User: My target is a DUF5678 domain-containing protein from Chloroflexota: MDVIVLRSDLRETLKKDAEQEARSVNDLVNEAVEHYLRERQQAKLDTEIAAYEAMHDELRQKYLGEWVAVHDQKLVEHDSDGLALYRRVRARFGRISVLIRQVTEESVEEVWIRTPSTGKIAP

My starting binder is this nanobody: EVQLVESGGGLVQPGGSLRLSCVGSGRVIENAFIGWYRQAPGQEPEFLARIMTNGDTEYADSVKGRFTISRDLAKSTVYLQMDYLKPEDTAVYYCNAVIVKTTKKAWGQGTQVTVSS

A model of the two together, with the target as the first chain:
């Protein structure tokens, strides 16, 4: 049995908010945790995007037009076939957020927002 | 506004050592990927070393084993320790930052390193 203990100040605040909103405390806690986990996944992906940008000159020289996977702030896999790369990354990393993108001539400042299972593969 | 200032360049004899410093404004050193590059006259800039926000490091093959990148977050400084220097290491050395939250890049103004008898 897993028991999670909240600080009393947080519990009291949540009870008050739940009463005002006509919702259960459990619903508020679940919503807050889901939000936190989603933000953490996005923060990791943002970091991998920045790592890609930091490495872009080197990646362009070696892998222009190929697909790359960036995890833990480094290049971990590459492939000329984006679908093959996606499948390998899914098998190797599961639900962990990994940046998968094609290496382009110019660096892209746009942020990839989706997880690897739903990542942007084409324009 | 991100600012990077390099220092520590100078004249050194072959086989000698030099430590470069890159001081960053605010908390840029902990919030960015910091790299060192060099450019000799008439040549394209060359990547040397990078330190990631998680502390991992990356080196160009040309300097691996001779150069070491490190950082001191309390001093907002990234260092490049250069050992066993050769005349071909003569160049202007630049530090560079890629800010994680914005992916924007910033460059320092450079510091001259000259390796000569």
């Amino acid at each position: 049995m897993d028991v999670i203990v909240l600080r009393s100040d947080l519990r009291e605040t949540l009870k008050k908010d739940a009463e005002q909103e006509a919702r259960s405390v459990n619903d508020l806690v679940n919503e807050a945790v889901e939000h936190y986990l989603r933000e953490r996944q996005q923060a990791k992906l943002d970091t991998e995007i920045a790592a890609y940008e930091a490495m872009h000159d080197e990646l362009r020289q070696k892998y222009l037009g190929e697909w790359v996977a960036v995890h833990d702030q480094k290049l971990v896999e590459h492939d000329s076939d984006g679908l093959a790369l996606y499948r390998r990354v899914r098998a190797r990393f599961g639900r962990i957020s990994v940046l998968i993108r094609q290496v382009t001539e110019e660096s892209v400042e746009e942020v990839w927002i989706r997880t690897p299972s739903t990542g942007k593969i084409a324009p | 506004e991100v600012q990077l200032v390099e220092s520590g360049g100078g004249l050194v004899q072959p086989g000698g050592s030099l430590r470069l410093s890159c001081v960053g404004s605010g908390r840029v050193i902990e919030n960015a990927f910091i790299g060192w590059y060099r450019q000799a006259p008439g040549q394209e800039p060359e990547f040397l070393a990078r330190i990631m926000t998680n502390g991992d490091t990356e080196y160009a093959d040309s300097v691996k084993g001779r150069f070491t990148i490190s950082r001191d977050l309390a001093k907002s400084t990234v260092y490049l320790q250069m050992d066993y220097l050769k005349p071909e290491d003569t160049a202007v050395y630049y530090c560079n930052a890629v800010i994680v939250k914005t992916t924007k890049k910033a460059w320092g103004q450079g510091t001259q390193v000259t390796v000569s008898s």

Where does it sit?

Expert: Mainly on the target helix bearing Ala50, Ala51, Ala54 and Glu58, with CDR2 reaching a loop at target Gln73 and Lys74. Numbering is sequential along each chain, not an antibody scheme. Nothing here has been made or tested; structures and binding effects are predictions.

User: I'm tempted to skip Arg50 to Ile with Val100 to Gly. Would I miss a better binder?

Expert: No, predicted binding falls sharply. Framework Arg50 forms a salt bridge with target Glu58 and hydrogen-bonds to the target's Ala54 backbone, while CDR3 Val100 rests against target Thr47 and Ala50. The variant has no reliable pose, plausibly because isoleucine cannot make those polar bonds and glycine has no side chain to pack.

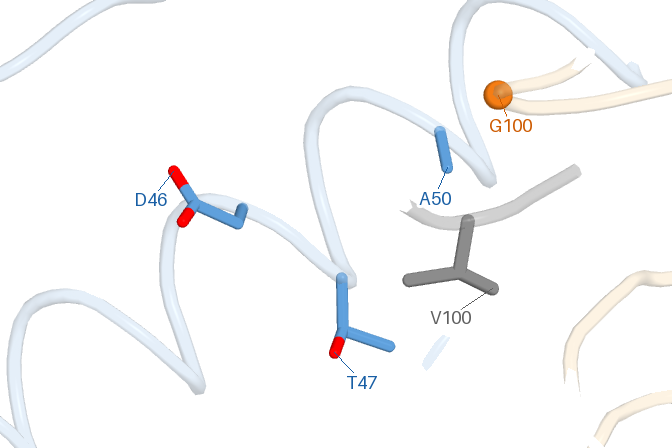
Val100 to Gly overlaid on the parent pose, with the old side chain gray, the new residue orange and target Asp46, Thr47 and Ala50 blue. Throughout, dashed lines are the polar contacts of just the one model drawn; the text goes by what most predictions agree on, which may be fewer bonds.

User: In what direction, if any, would Phe33 to Gln with Asn54 to Gly move binding?

Expert: Steeply downward, in the prediction. CDR1 Phe33 covers the target's alanine patch and Gln73, which CDR2 Asn54 also contacts. The variant cannot be placed confidently; lost packing is a likely cause, but either substitution could be responsible.

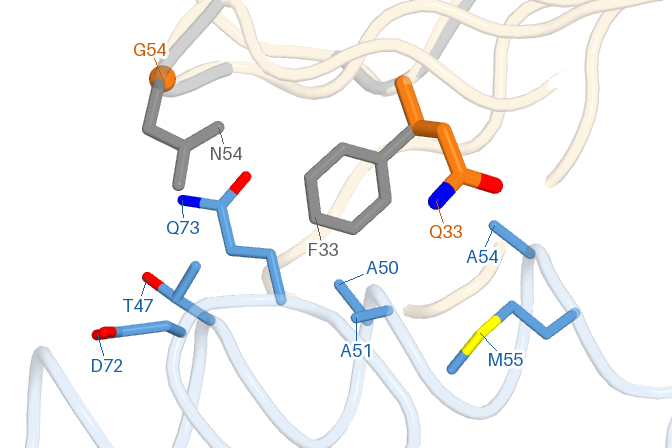
Phe33 to Gln and Asn54 to Gly on the parent pose, near target Ala50, Ala51, Ala54 and Gln73.

User: I'm thinking about Val100 to Trp. Worth it?

Expert: Probably not; binding is predicted to fall. No dependable pose emerges, and tryptophan may be too bulky for valine's place against target Thr47 and Ala50.

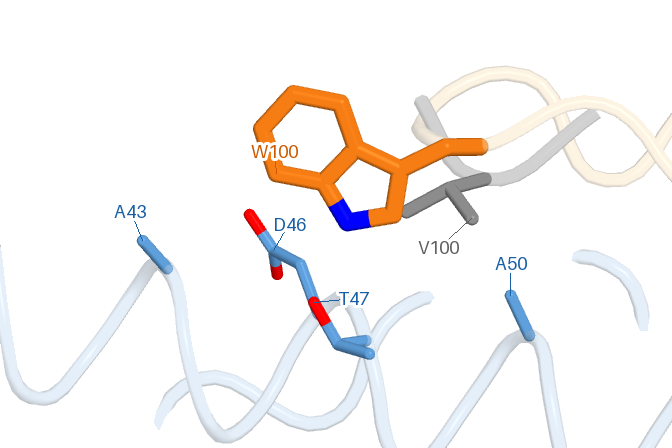
Val100 to Trp on the parent pose, near target Asp46, Thr47 and Ala50.

User: Would dropping Thr103 to Val with Ala106 to Gln mean missing a better binder?

Expert: Yes, predicted binding improves, so this becomes the parent sequence. In CDR3, Thr103 touches target Ala50 and Glu53, whereas valine meets Glu53 and Val108. Binder Arg50 also gains target Met55, and binder Val98 gains target Ala50 and Glu53. Position 106 has no steady contact either way. Nonpolar packing by valine may help, though its effect is not isolated.

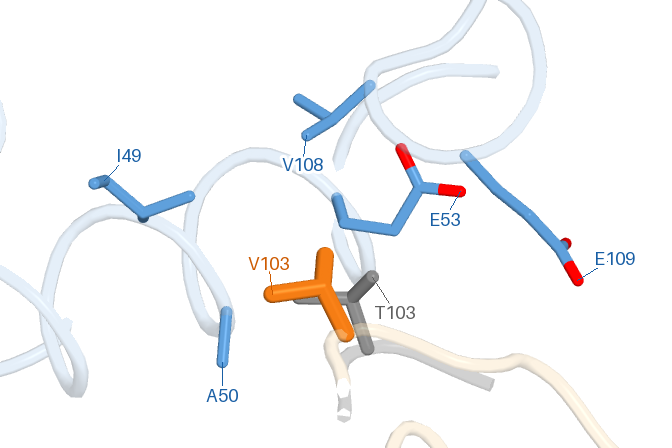
Thr103 to Val beside target Ala50, Glu53 and Val108.

User: Which way would Thr53 to Val move binding?

Expert: Upward, by prediction, and it joins the parent sequence. This CDR2 residue loses its side-chain hydrogen bond to target Gln73 but keeps the one from its backbone. The hydroxyl seems dispensable, although the contacts do not explain the gain.

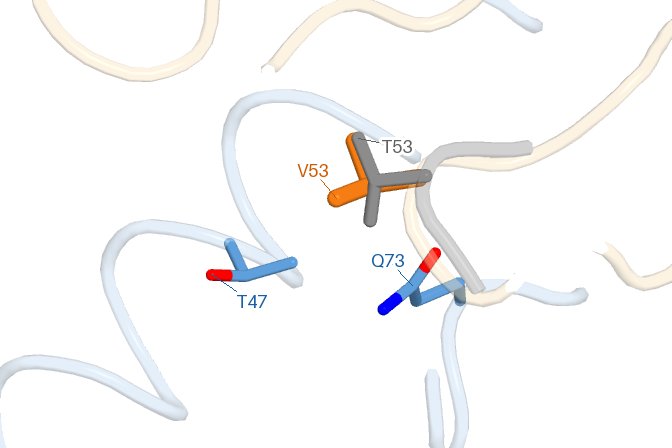
Thr53 to Val beside target Thr47 and Gln73.

User: Is Lys101 to Arg with Lys104 to Glu worthwhile?

Expert: Probably not; a large loss is predicted. In the parent's CDR3, Lys101 has no steady contact and Lys104 only grazes target Glu109. The variant has no trustworthy pose, perhaps because the new glutamate repels that acidic neighbor.

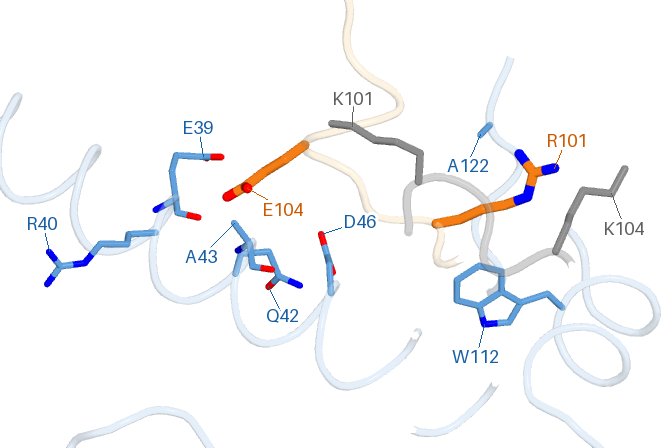
Lys101 to Arg and Lys104 to Glu on the parent pose, with target Ala43, Asp46 and Trp112.

User: Would I miss anything by skipping Lys101 to Arg alone?

Expert: No, predicted binding is about the same, so the parent sequence stays. Neither residue holds a target contact, though binder Lys105 gains a backbone hydrogen bond to target Glu109. This points to Glu104 as the previous variant's problem.

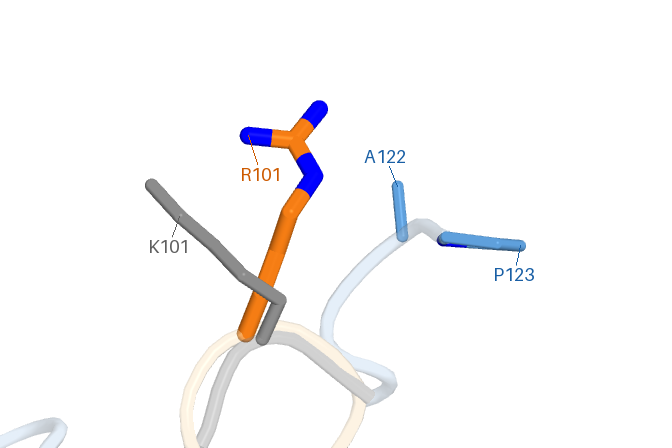
Lys101 to Arg with target Ala122 and Pro123.

User: Where would Ile99 to Glu with Lys101 to Arg take binding?

Expert: Upward, as modelled, and both enter the parent sequence. Neither CDR3 position steadily touches the target before or after, so contacts offer no explanation. Since Arg101 alone changes little, Glu99 probably matters, by itself or together with the arginine.

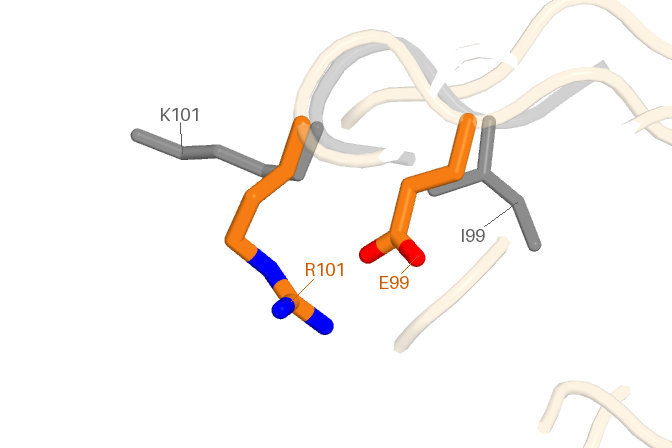
Ile99 to Glu and Lys101 to Arg, with no target residue close enough to draw.

User: How about Phe33 to Ile with Asn54 to Tyr?

Expert: Probably not worth it; expected binding drops greatly. Isoleucine keeps the target alanines but loses the ring's contacts with target Thr47 and Gln73. Tyrosine only brushes those residues, losing asparagine's backbone hydrogen bond to Gln73. Binder Tyr37 also lets go of target Glu58, and new CDR3 contacts apparently do not compensate.

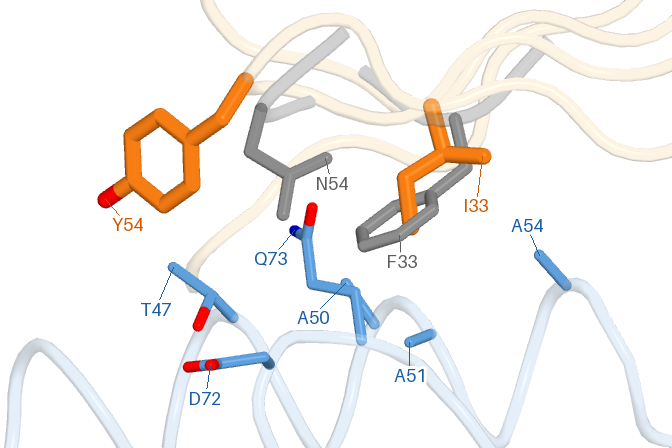
Phe33 to Ile and Asn54 to Tyr near target Thr47, Ala51 and Gln73.

User: Can I leave Phe33 to Leu with Val100 to His off the panel?

Expert: Yes, it is predicted to bind far worse. Binder Phe33 and Val100 both lie against target Thr47 and Ala50. Disturbing that shared patch from both sides may be why no convincing pose remains.

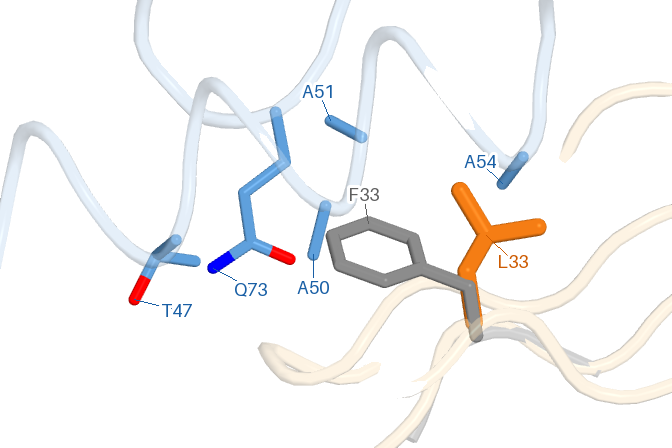
Phe33 to Leu on the parent pose, near target Thr47, Ala50 and Gln73.

User: In what direction would Asp56 to Phe with Lys104 to Pro move binding?

Expert: Far downward, by prediction, with the pose uncertain. CDR2 Asp56 forms a salt bridge with target Lys74, which phenylalanine cannot do. Binder Lys104 now rests against target Glu109, and proline could both lose that contact and distort the loop.

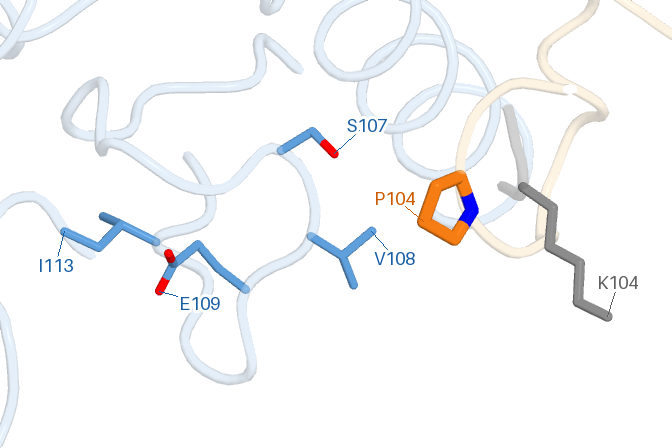
Lys104 to Pro near target Val108, Glu109 and Ile113.

User: I'm considering Phe33 to His. Worth it?

Expert: Probably not; computed binding is much weaker. Histidine retains most of the ring's contacts and adds hydrogen bonds to the target backbone at Thr47 and Ala51. However, binder Lys105 loses its salt bridge to target Asp57, and binder Lys104 its packing against target Glu109. This largely nonpolar patch seems to prefer a hydrophobic ring to extra hydrogen bonds.

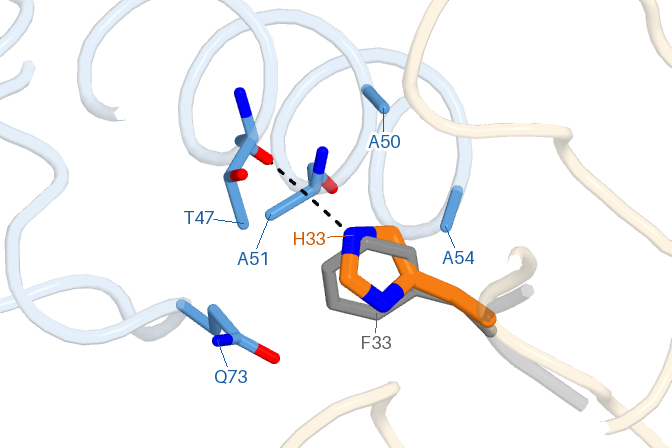
Phe33 to His against target Thr47, Ala50, Ala51 and Ala54.

User: If I drop Asn54 to Gly with Lys105 to Met, do I miss a better binder?

Expert: No, predicted binding declines. Glycine keeps the backbone hydrogen bond to target Gln73 but loses the packing. In CDR3, methionine keeps the backbone bond to target Glu109 and touches target Ala54, but gives up lysine's bonds to target Asp57 and the Glu53 backbone. Either substitution could account for the decline.

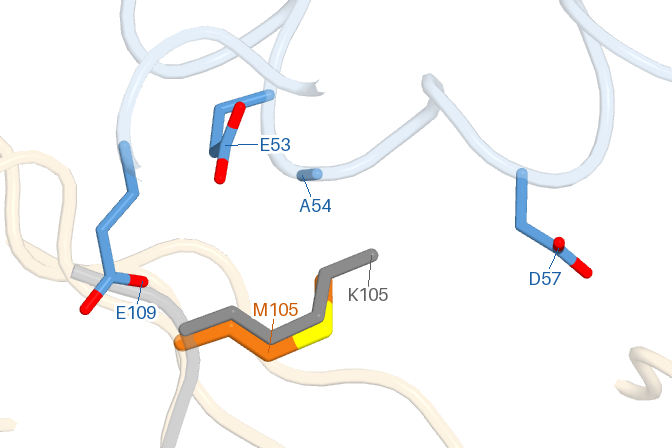
Lys105 to Met near target Glu53, Ala54, Asp57 and Glu109.

User: Which way does Arg50 to Asn move things?

Expert: Predicted binding goes sharply down, and no reliable pose is found. Asparagine is neutral and probably too short to replace arginine, which lies along target Ala54 and Met55 while pairing with target Glu58.

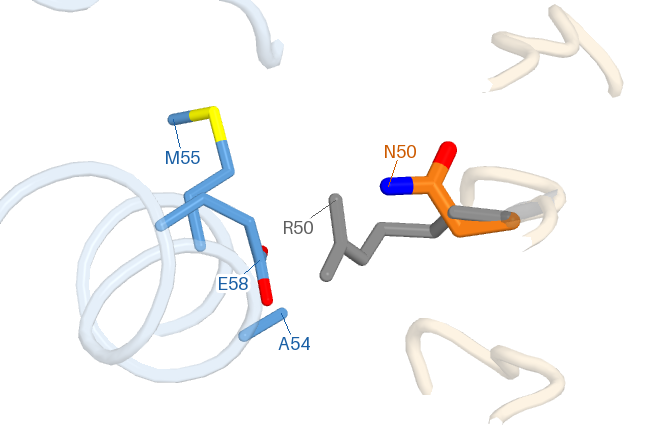
Arg50 to Asn on the parent pose, near target Ala54, Met55 and Glu58.

User: Is Phe33 to Leu worth trying alone?

Expert: Probably not; a steep fall is expected. Leucine covers the target alanines but misses target Thr47 and Gln73. Binder Asn54 loses its hold on Gln73 too, although binder Val53 gains packing there. Hydrophobicity alone seems insufficient without the ring's reach.

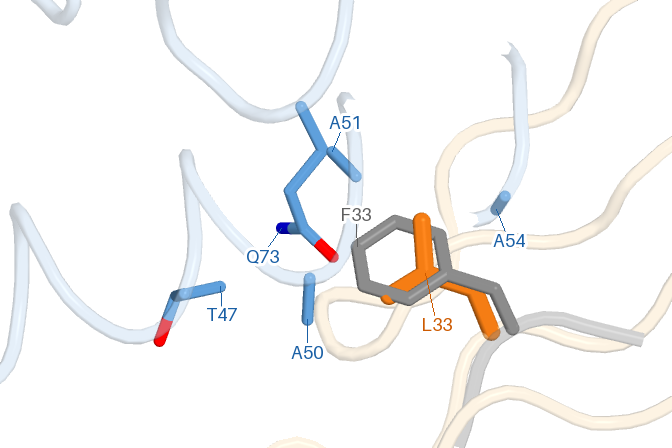
Phe33 to Leu near target Thr47, Ala51, Ala54 and Gln73.

User: Would omitting Val100 to Met with Lys104 to Tyr cost me a better binder?

Expert: No, modelled binding is far poorer, with no settled pose. Valine fits against target Asp46, Thr47 and Ala50, where methionine may be too long, and tyrosine removes a positive charge beside target Glu109. Their effects cannot be separated here.

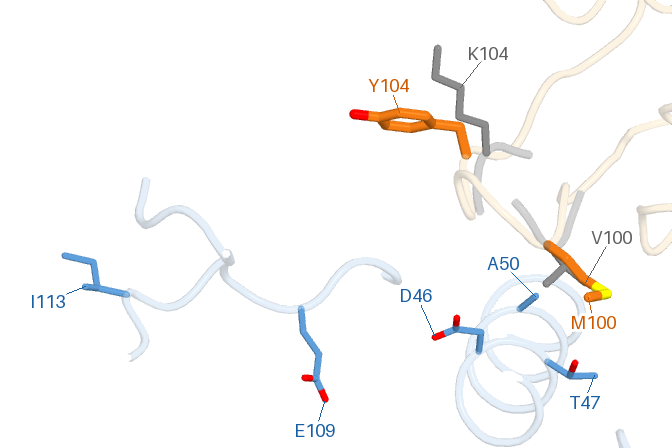
Val100 to Met and Lys104 to Tyr near target Asp46, Thr47, Ala50 and Glu109.

User: How would Asp56 to Arg with Val103 to Ala shift binding?

Expert: Strongly downward, in the prediction. Arginine loses the salt bridge and merely skims target Asp72 and Lys74, whose lysine charge may repel it. Alanine touches target Ala50 and Glu53 but falls short of target Val108 and Trp112, which valine reaches. Binder Tyr37 also loses target Glu58.

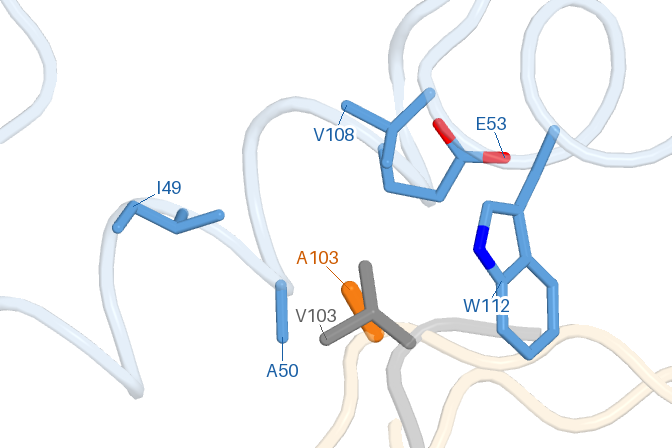
Val103 to Ala near target Ala50, Glu53, Val108 and Trp112.

User: What about Arg50 to His with Val98 to Phe? Worth it?

Expert: Probably not; predicted binding falls a long way, and the pose is unresolved. Histidine is unlikely to reproduce arginine's salt bridge, while phenylalanine may crowd the spot where CDR3 Val98 meets target Ala50, Glu53 and Ala54.

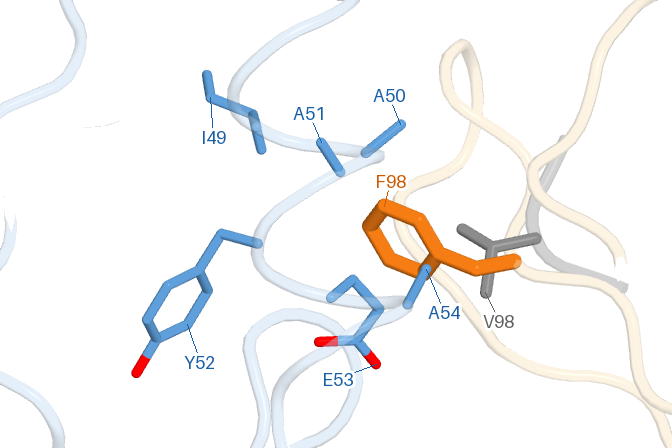
Val98 to Phe on the parent pose, near target Ala50, Glu53 and Ala54.

User: Which design comes out best overall?

Expert: The one carrying Thr53 to Val, Ile99 to Glu, Lys101 to Arg, Thr103 to Val and Ala106 to Gln. It is predicted to bind far better than the start, with moderate confidence in its interface.

Its sequence is: EVQLVESGGGLVQPGGSLRLSCVGSGRVIENAFIGWYRQAPGQEPEFLARIMVNGDTEYADSVKGRFTISRDLAKSTVYLQMDYLKPEDTAVYYCNAVEVRTVKKQWGQGTQVTVSS

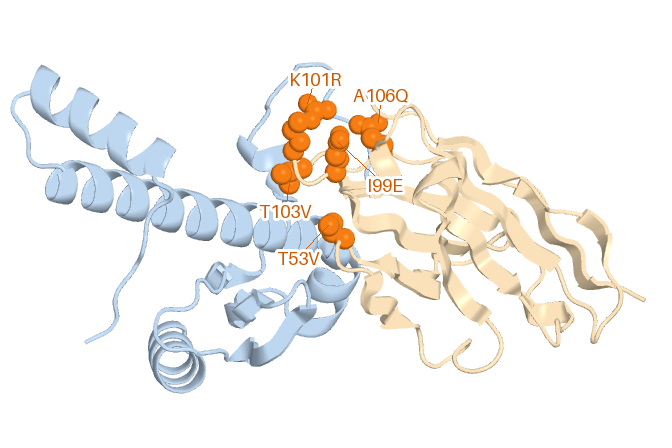
The final complex, with the target pale blue, the binder pale orange and side chains that differ from the start as orange spheres.

User: So what does this target want from a binder?

Expert: The predictions favor nonpolar cover for its alanine-rich helix: phenylalanine at binder position 33, compact valines at 98 and 100, and valine at 103 reaching target Val108 and Trp112. Around that core they favor complementary charges, most clearly binder Arg50 against target Glu58. Binder Asp56, Lys104 and Lys105 appear to suit target Lys74, Glu109 and Asp57 respectively, though that evidence comes from paired substitutions. The binder backbone at 53 and 54 holds target Gln73, with valine preferred to threonine at 53, and binder Glu99 alongside Arg101 is favored without steady target contact.

The predictions argue against smaller or more polar replacements for binder Phe33, shortening Arg50, great bulk at 100 and, less certainly, reversing the charge at 56 or 104.